# Mutating a Minibinder at Its Interface with a LytTR Domain

The starting design is a 76-residue, four-helix minibinder that lies across the strands and loops of its target, the HTH LytTR-type domain of the positive alginate biosynthesis regulatory protein from *Pseudomonas aeruginosa*. All structures and binding changes described here are computed predictions, not measurements.

Target sequence: ISARTRKGIELIPLEEVIFFIADHKYVTLRHAQGEVLLDEPLKALEDEFGERFVRIHRNALVARERIERLQRTPLGHFQLYLKGLDGDALTVSRRHVAGVRRLMHQ

Starting design: SSFRERTEAKLREAIEKGENPKEIYRYLIILLILFVPEERLKEEIEKARKELEKVPNKNAREKVLSWLDEFEKRIQ

Predicted structure:
């Protein structure tokens, strides 16, 4: 994947990407070595790379191959554990839980 | 340290410097999206507004607050 940075264009192997997070202007790509900003909207990234990423929030895509576990908490929230995030649990929005579950039953 | 803890530290540093509102907002949004359940978002956004008062540069502070207001509207 090509990323536009302050230093120019970087080629980032798609398998190194952990997540994409959209804010009001940019998408942040998190990979093994850090973060870069992308001009492409999250929807375009989902359409192009949807075979490898799953939506966990209106504003977030995560790498399908890095998903280790989806866990429901006692309060009814869903937490997603990914390889490469040092054991941090990510919140999955209620609207997107079904999609993540379908992926994990494959 | 965990990715969450490192991101929290980056946000604190960005707020303290106050020079780059885009950097402040980026870390704040990452934390809100990834680590805050939907029903707690309004509470966490209000806490973030209080923390943003610490940003020394008025223009940067106002930009981030404006962007945070727009984010909150979109989740309602």
């Amino acid at each position: 994947i090509s990323a536009r940075t302050r230093k120019g264009i970087e080629l980032i192997p798609l398998e190194e990407v952990i997540f994409f997070i959209a804010d009001h202007k940019y998408v942040t790509l998190r990979h093994a070595q850090g973060e870069v900003l992308l001009d492409e909207p999250l929807k375009a990234l989902e359409d192009e790379f949807g075979e490898r990423f799953v939506r966990i929030h209106r504003n977030a895509l995560v790498a399908r191959e890095r998903i280790e576990r989806l866990q429901r908490t006692p309060l009814g929230h869903f937490q997603l554990y990914l390889k490469g995030l040092d054991g941090d649990a990510l919140t999955v929005s209620r609207r997107h839980v079904a999609g993540v579950r379908r992926l994990m039953h494959q | 340290s965990s990715f969450r803890e490192r991101t929290e530290a980056k946000l604190r540093e960005a707020i303290e410097k106050g020079e780059n509102p885009k950097e402040i907002y980026r870390y704040l949004i990452i934390l809100l999206i990834l680590f805050v359940p939907e029903e707690r978002l309004k509470e966490e956004i209000e806490k973030a507004r209080k923390e943003l008062e610490k940003v020394p540069n008025k223009n940067a502070r106002e930009k981030v607050l404006s962007w945070l207001d727009e984010f909150e509207k979109r989740i309602q």

The binder's second helix lays I30, I33 and L34 on a largely hydrophobic patch around target F19, I21 and L90. The following loop rests against target D88 to L90, the first helix approaches target R30 and E35, and the fourth reaches target H24. Each mutant is compared with its parent, the best design so far.

## 1. F3E

Binder F3, in the first helix, lies against target F19, R30 and L85. With F3E, the predicted interface is better than the parent's. Glutamate keeps the L85 contact and forms a salt bridge with R30, suggesting that this arginine prefers a polar partner. The mutant becomes the parent.

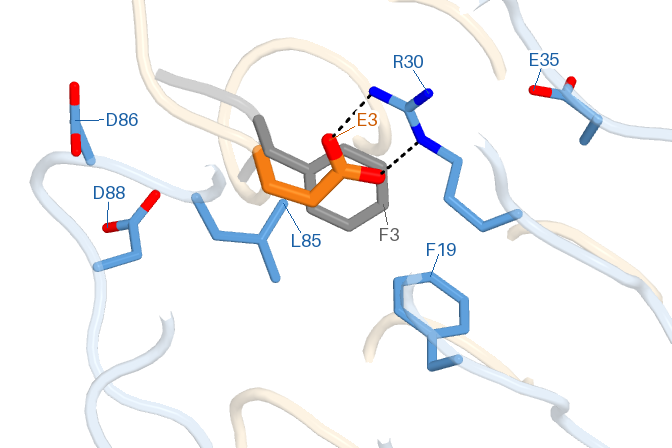
F3E near target F19, R30 and L85, with the old side chain gray, the new one orange and target residues blue. Throughout, dashed lines are the polar contacts of just the one model drawn; some don't hold up in repeat predictions, and the text doesn't count them.

## 2. I30F

Binder I30, in the second helix, rests on target I21. Predicted binding probably deteriorates after I30F. Phenylalanine touches target T28 as well as I21, but its ring may fit poorly against these strands. The parent stays.

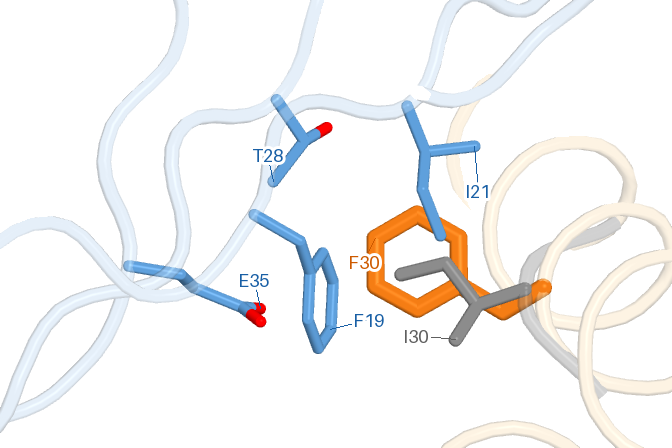
I30F beside target I21 and T28.

## 3. F35A

The binder's loop residue F35 contacts target D88 and L90. Relative to the parent, F35A is expected to bind far worse. Alanine loses both contacts, making only a backbone hydrogen bond with target A89, so this site seems to need a large side chain. The mutation is dropped.

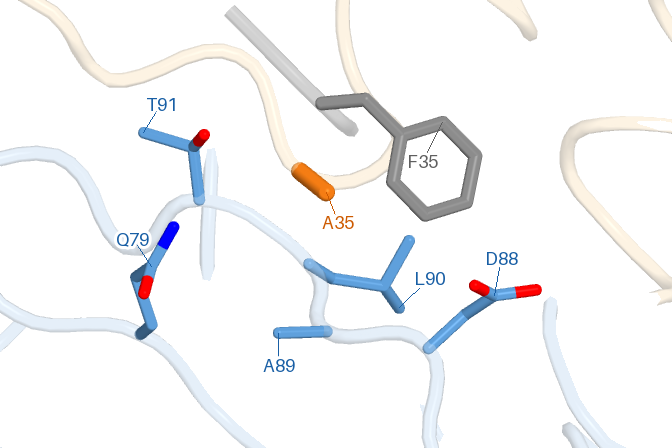
F35A with target D88, A89 and L90.

## 4. R26T

Binder R26 extends from the second helix over target T28 and L37. With R26T, modelled affinity probably falls. Threonine retains T28 but loses L37, perhaps because it lacks arginine's long, flexible reach. Arginine is kept.

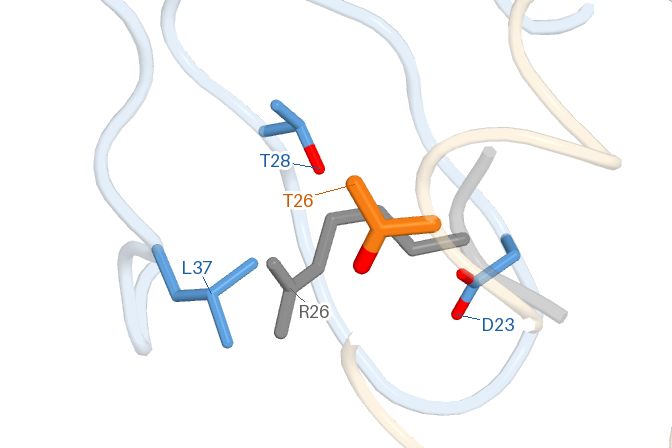
R26T near target D23, T28 and L37.

## 5. R26H, I33N and E38Y

This mutant alters binder R26 (on target T28 and L37), I33 (on target I21, H57 and N59) and the third helix's E38 (on target S93). Together, the mutations are predicted to be highly detrimental to binding. The binder cannot be placed reliably, so contacts offer no explanation and no single mutation can be blamed. None is retained.

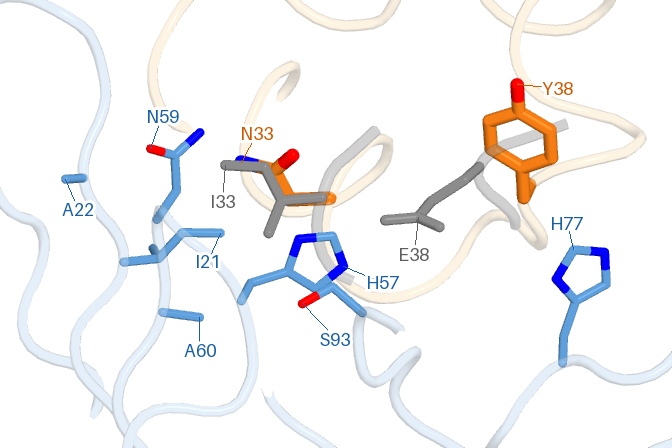
I33N and E38Y with target I21, H57, N59 and S93.

## 6. R26Y

R26Y replaces the binder arginine that spans target T28 and L37. It is predicted to leave a much poorer binder than the parent. Tyrosine trades target L37 for E35, while binder Y27 loses its hydrogen bond to E35. A rigid, neutral ring may be a poor substitute for a flexible cation near this acidic residue. The parent stands.

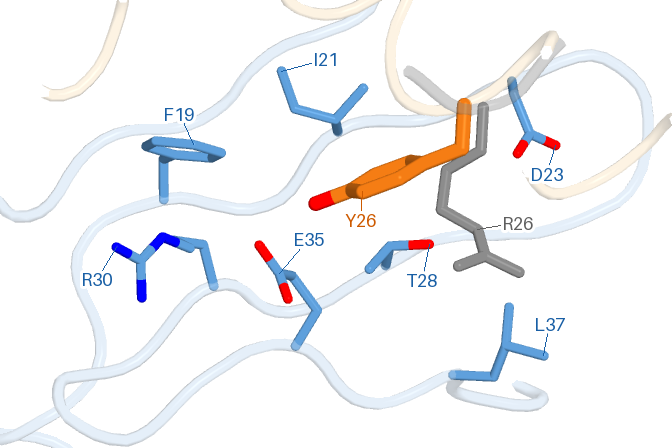
R26Y among target T28, E35 and L37.

## 7. I30L

I30L moves a branch in the binder side chain that meets target I21. The computed interface is worse than the parent's. Leucine still touches I21, but outlying contacts disappear, including that of binder W67 with target H24. Isoleucine, whose exact shape may help seat the helix, stays.

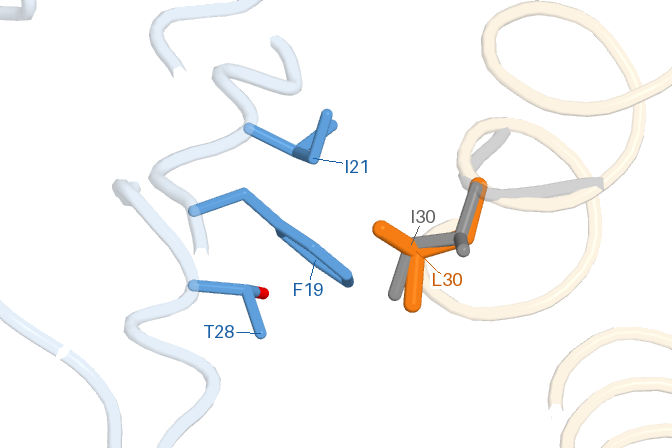
I30L beside target F19, I21 and T28.

## 8. P37T

Binder P37, in the loop before the third helix, touches target H77. Predicted binding remains comparable after P37T. Threonine keeps that contact, suggesting that proline's rigidity matters little here. The parent is unchanged.

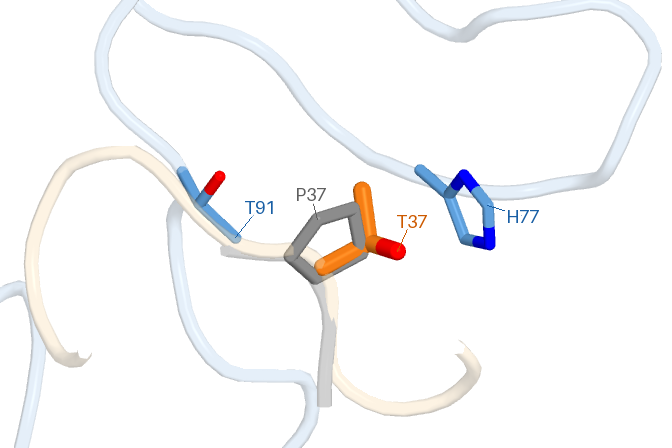
P37T with target H77 and T91.

## 9. I33T

Binder I33, late in the second helix, sits against target I21, H57 and N59. I33T is expected to bind about as well as the parent. Threonine still meets I21 and adds hydrogen bonds to N59 and, through its backbone, H57, which may offset the lost hydrophobic surface. It is not carried forward.

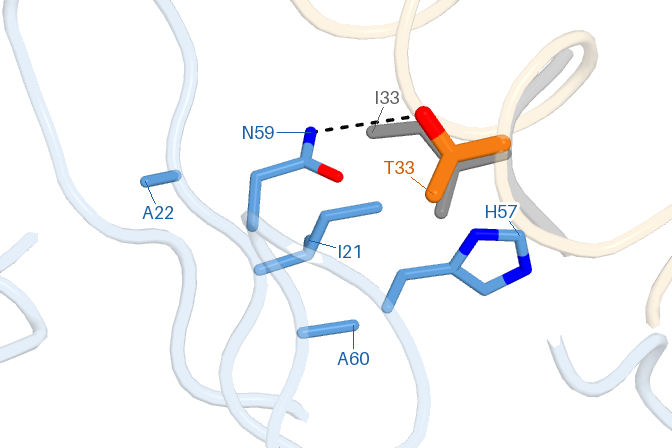
I33T among target I21, H57 and N59.

## 10. K22Y

Binder K22, early in the second helix, leans on target Y26. With K22Y, modelled affinity rises. Tyrosine instead lies against target H24 and K25, where its ring may offer a broader surface while removing a positive charge near that lysine. This mutant becomes the parent.

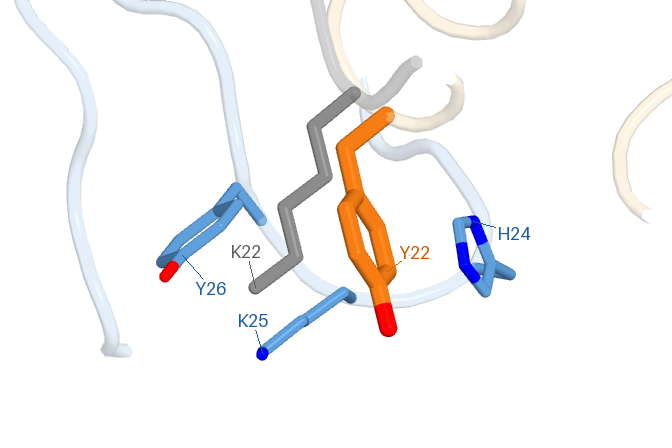
K22Y beside target H24, K25 and Y26.

## 11. E3H, Y25T and F35R

In the parent, binder E3 pairs with target R30, Y25 covers target D23 and H24, and F35 meets target D88 and L90. The combined mutations are predicted to benefit binding.

The binder shifts, and its H3 hydrogen-bonds to target R30 and the G84 backbone. Binder T25 only grazes target H24, while R35 hydrogen-bonds to target Q79 and stretches along A89, L90 and T91. The new polar contacts may account for the gain, though no mutation can be credited alone. All three enter the new parent.

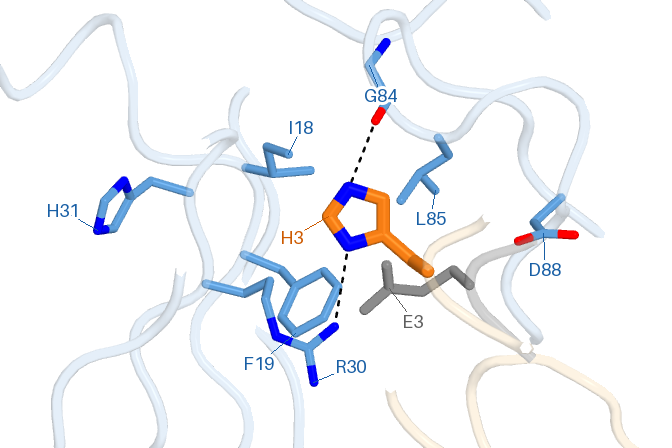
E3H with target R30, G84 and L85.

## 12. R26F

Binder R26 now forms a salt bridge with target D23 and touches target L37. Predicted binding deteriorates sharply after R26F. No dependable arrangement of the complex emerges, but phenylalanine cannot supply the charge pairing, which is a plausible cause. The parent stays.

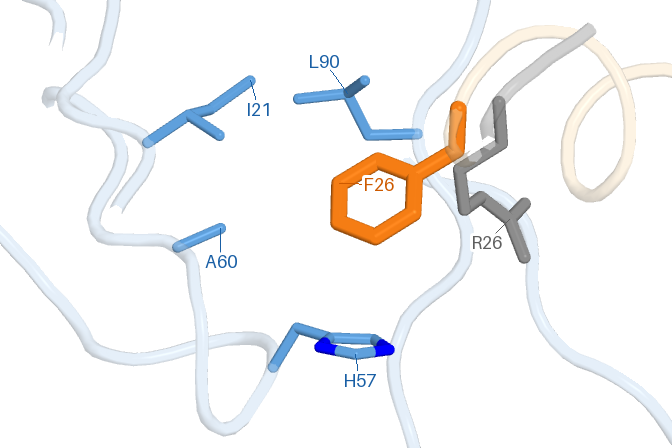
R26F, with the old binder overlaid on the new pose, near target I21, H57, A60 and L90.

## 13. R26T

R26T is now made in the parent whose R26 pairs with target D23. The mutant is expected to bind far worse and is discarded. Its placement is uncertain, but losses with both small and aromatic replacements suggest that arginine's charge and reach matter more than bulk.

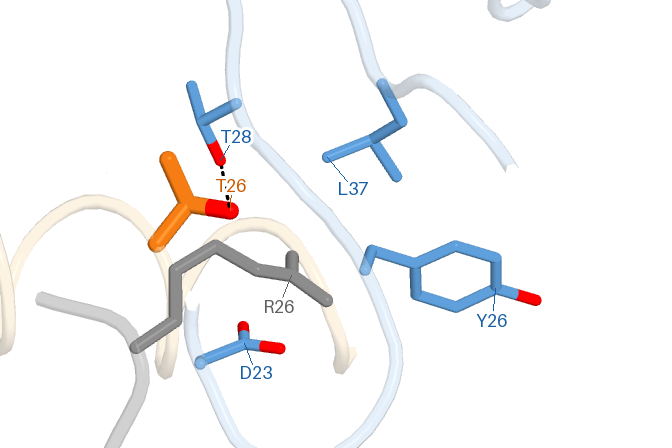
R26T with target D23, Y26, T28 and L37.

## 14. W67I

Binder W67, in the fourth helix, covers target H24 and K25. With W67I, computed affinity falls steeply. Isoleucine reaches only H24, suggesting that the broad indole ring is needed to span this loop. Tryptophan is kept.

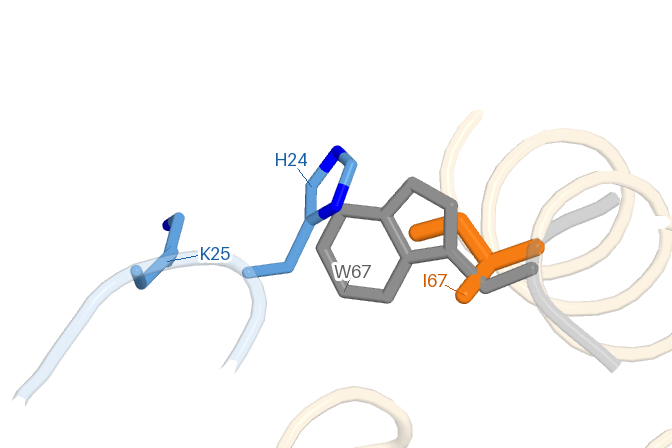
W67I beside target H24 and K25.

## 15. R6F, Y27K and R74E

Binder R6, in the first helix, brushes target A32; Y27, in the second, hydrogen-bonds to target E35; and R74, in the fourth, lies near the like-charged target R58. The mutations are predicted to be strongly detrimental together. The binder moves, its F6 and K27 find no lasting partners, and its E74 touches target H24. Losing the tyrosine's bond may contribute, but this mutant cannot separate the effects. All three are dropped.

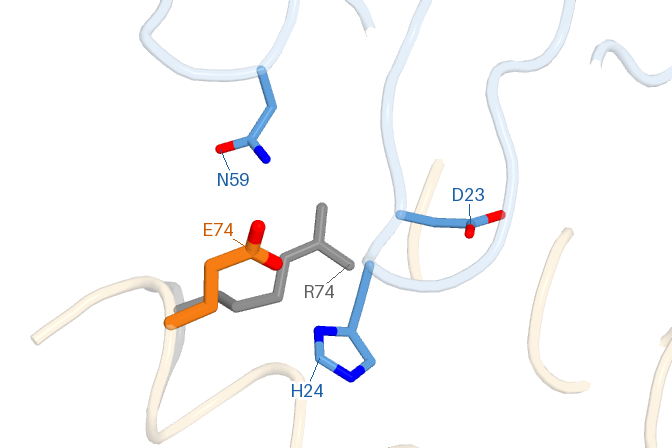
R74E, with the old binder overlaid on the new pose, near target D23, H24 and N59.

## 16. Y27N

Binder Y27 both lies against target E35 and hydrogen-bonds to it. Y27N is predicted to leave a far poorer binder. Asparagine makes no stable contact, the pose changes, and binder H3 loses its bonds to target R30 and G84. Tyrosine may therefore help orient the whole binder, and it stays.

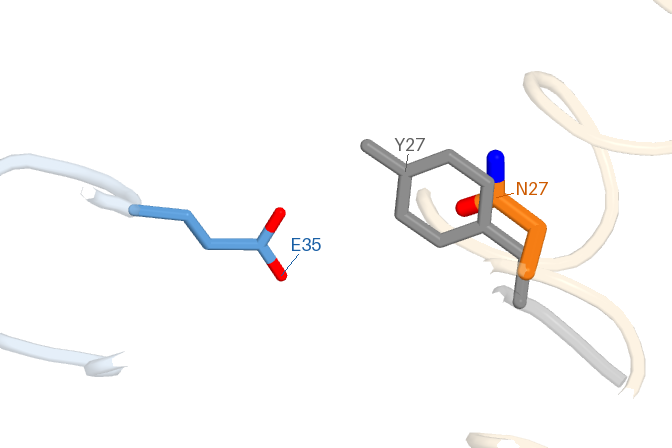
Y27N beside target E35.

## 17. L34I

Binder L34, at the end of the second helix, rests on target L90. With L34I, the predicted interface is far worse than the parent's. The complex is too uncertain for contacts to explain why, although branching next to the backbone might disturb the fit. Leucine is retained.

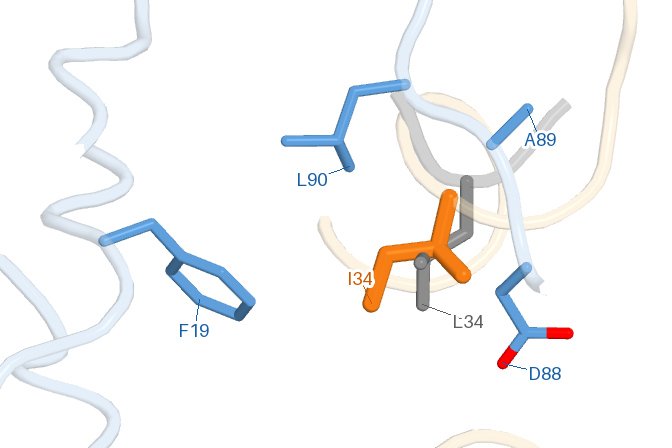
L34I near target F19, A89 and L90.

## 18. H3F, Y22K and R35F

These mutations restore starting residues at binder H3 (on target R30, G84 and L85), Y22 (on target K25) and R35 (on target Q79 and A89 to T91), leaving only Y25T. Predicted binding deteriorates greatly. The binder shifts, and the restored residues largely resume their original contacts. Lost hydrogen bonds to target R30, G84 and Q79 may contribute, and Y25T alone appears unable to sustain the parent's advantage. The parent stands.

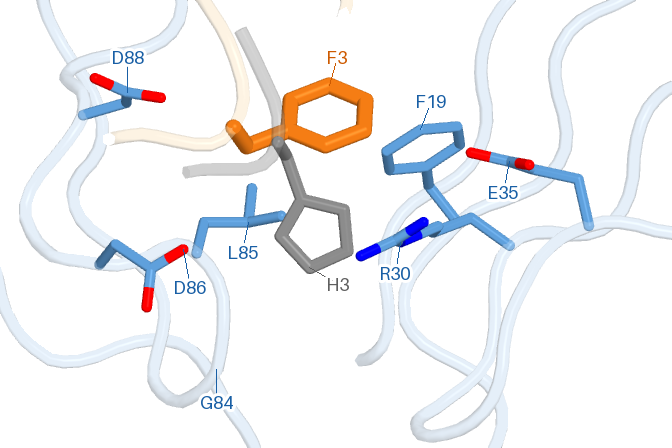
H3F with target F19, R30, G84 and L85.

## The final design and the target's preferences

The best design is mutant 11, which differs from the start by F3H, K22Y, Y25T and F35R. It is predicted to bind far better than the starting design, with a confidently modelled interface.

Final design: SSHRERTEAKLREAIEKGENPYEITRYLIILLILRVPEERLKEEIEKARKELEKVPNKNAREKVLSWLDEFEKRIQ

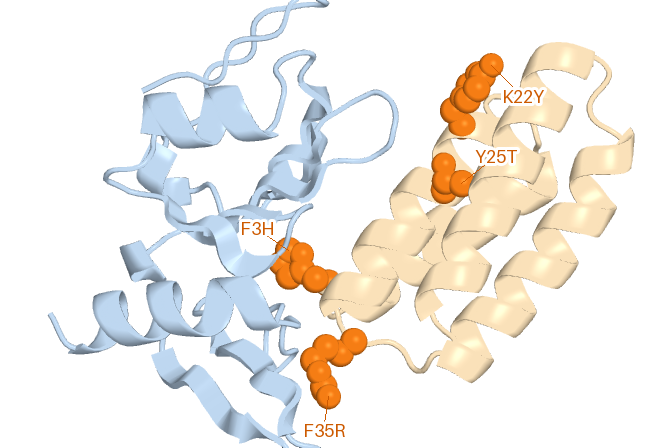
The final complex, with the target pale blue, the binder pale orange and side chains that differ from the start as orange spheres.

The predictions favor a closely fitted aliphatic center, with binder I30 on target I21 and binder L34 on target L90. Around it, they favor arginine at binder position 26 for target D23, tyrosine at 27 for target E35, and aromatic rings at 22 and 67 against the target loop bearing H24 and K25. Binder position 3 does best as a polar partner for target R30. Position 35 appears to need a large side chain, with arginine favored as part of a combination.

Threonine is tolerated at binder positions 33 and 37. The predictions argue against replacing binder R26, shrinking the side chains at 27, 35 or 67, or treating leucine and isoleucine as interchangeable at 30 and 34.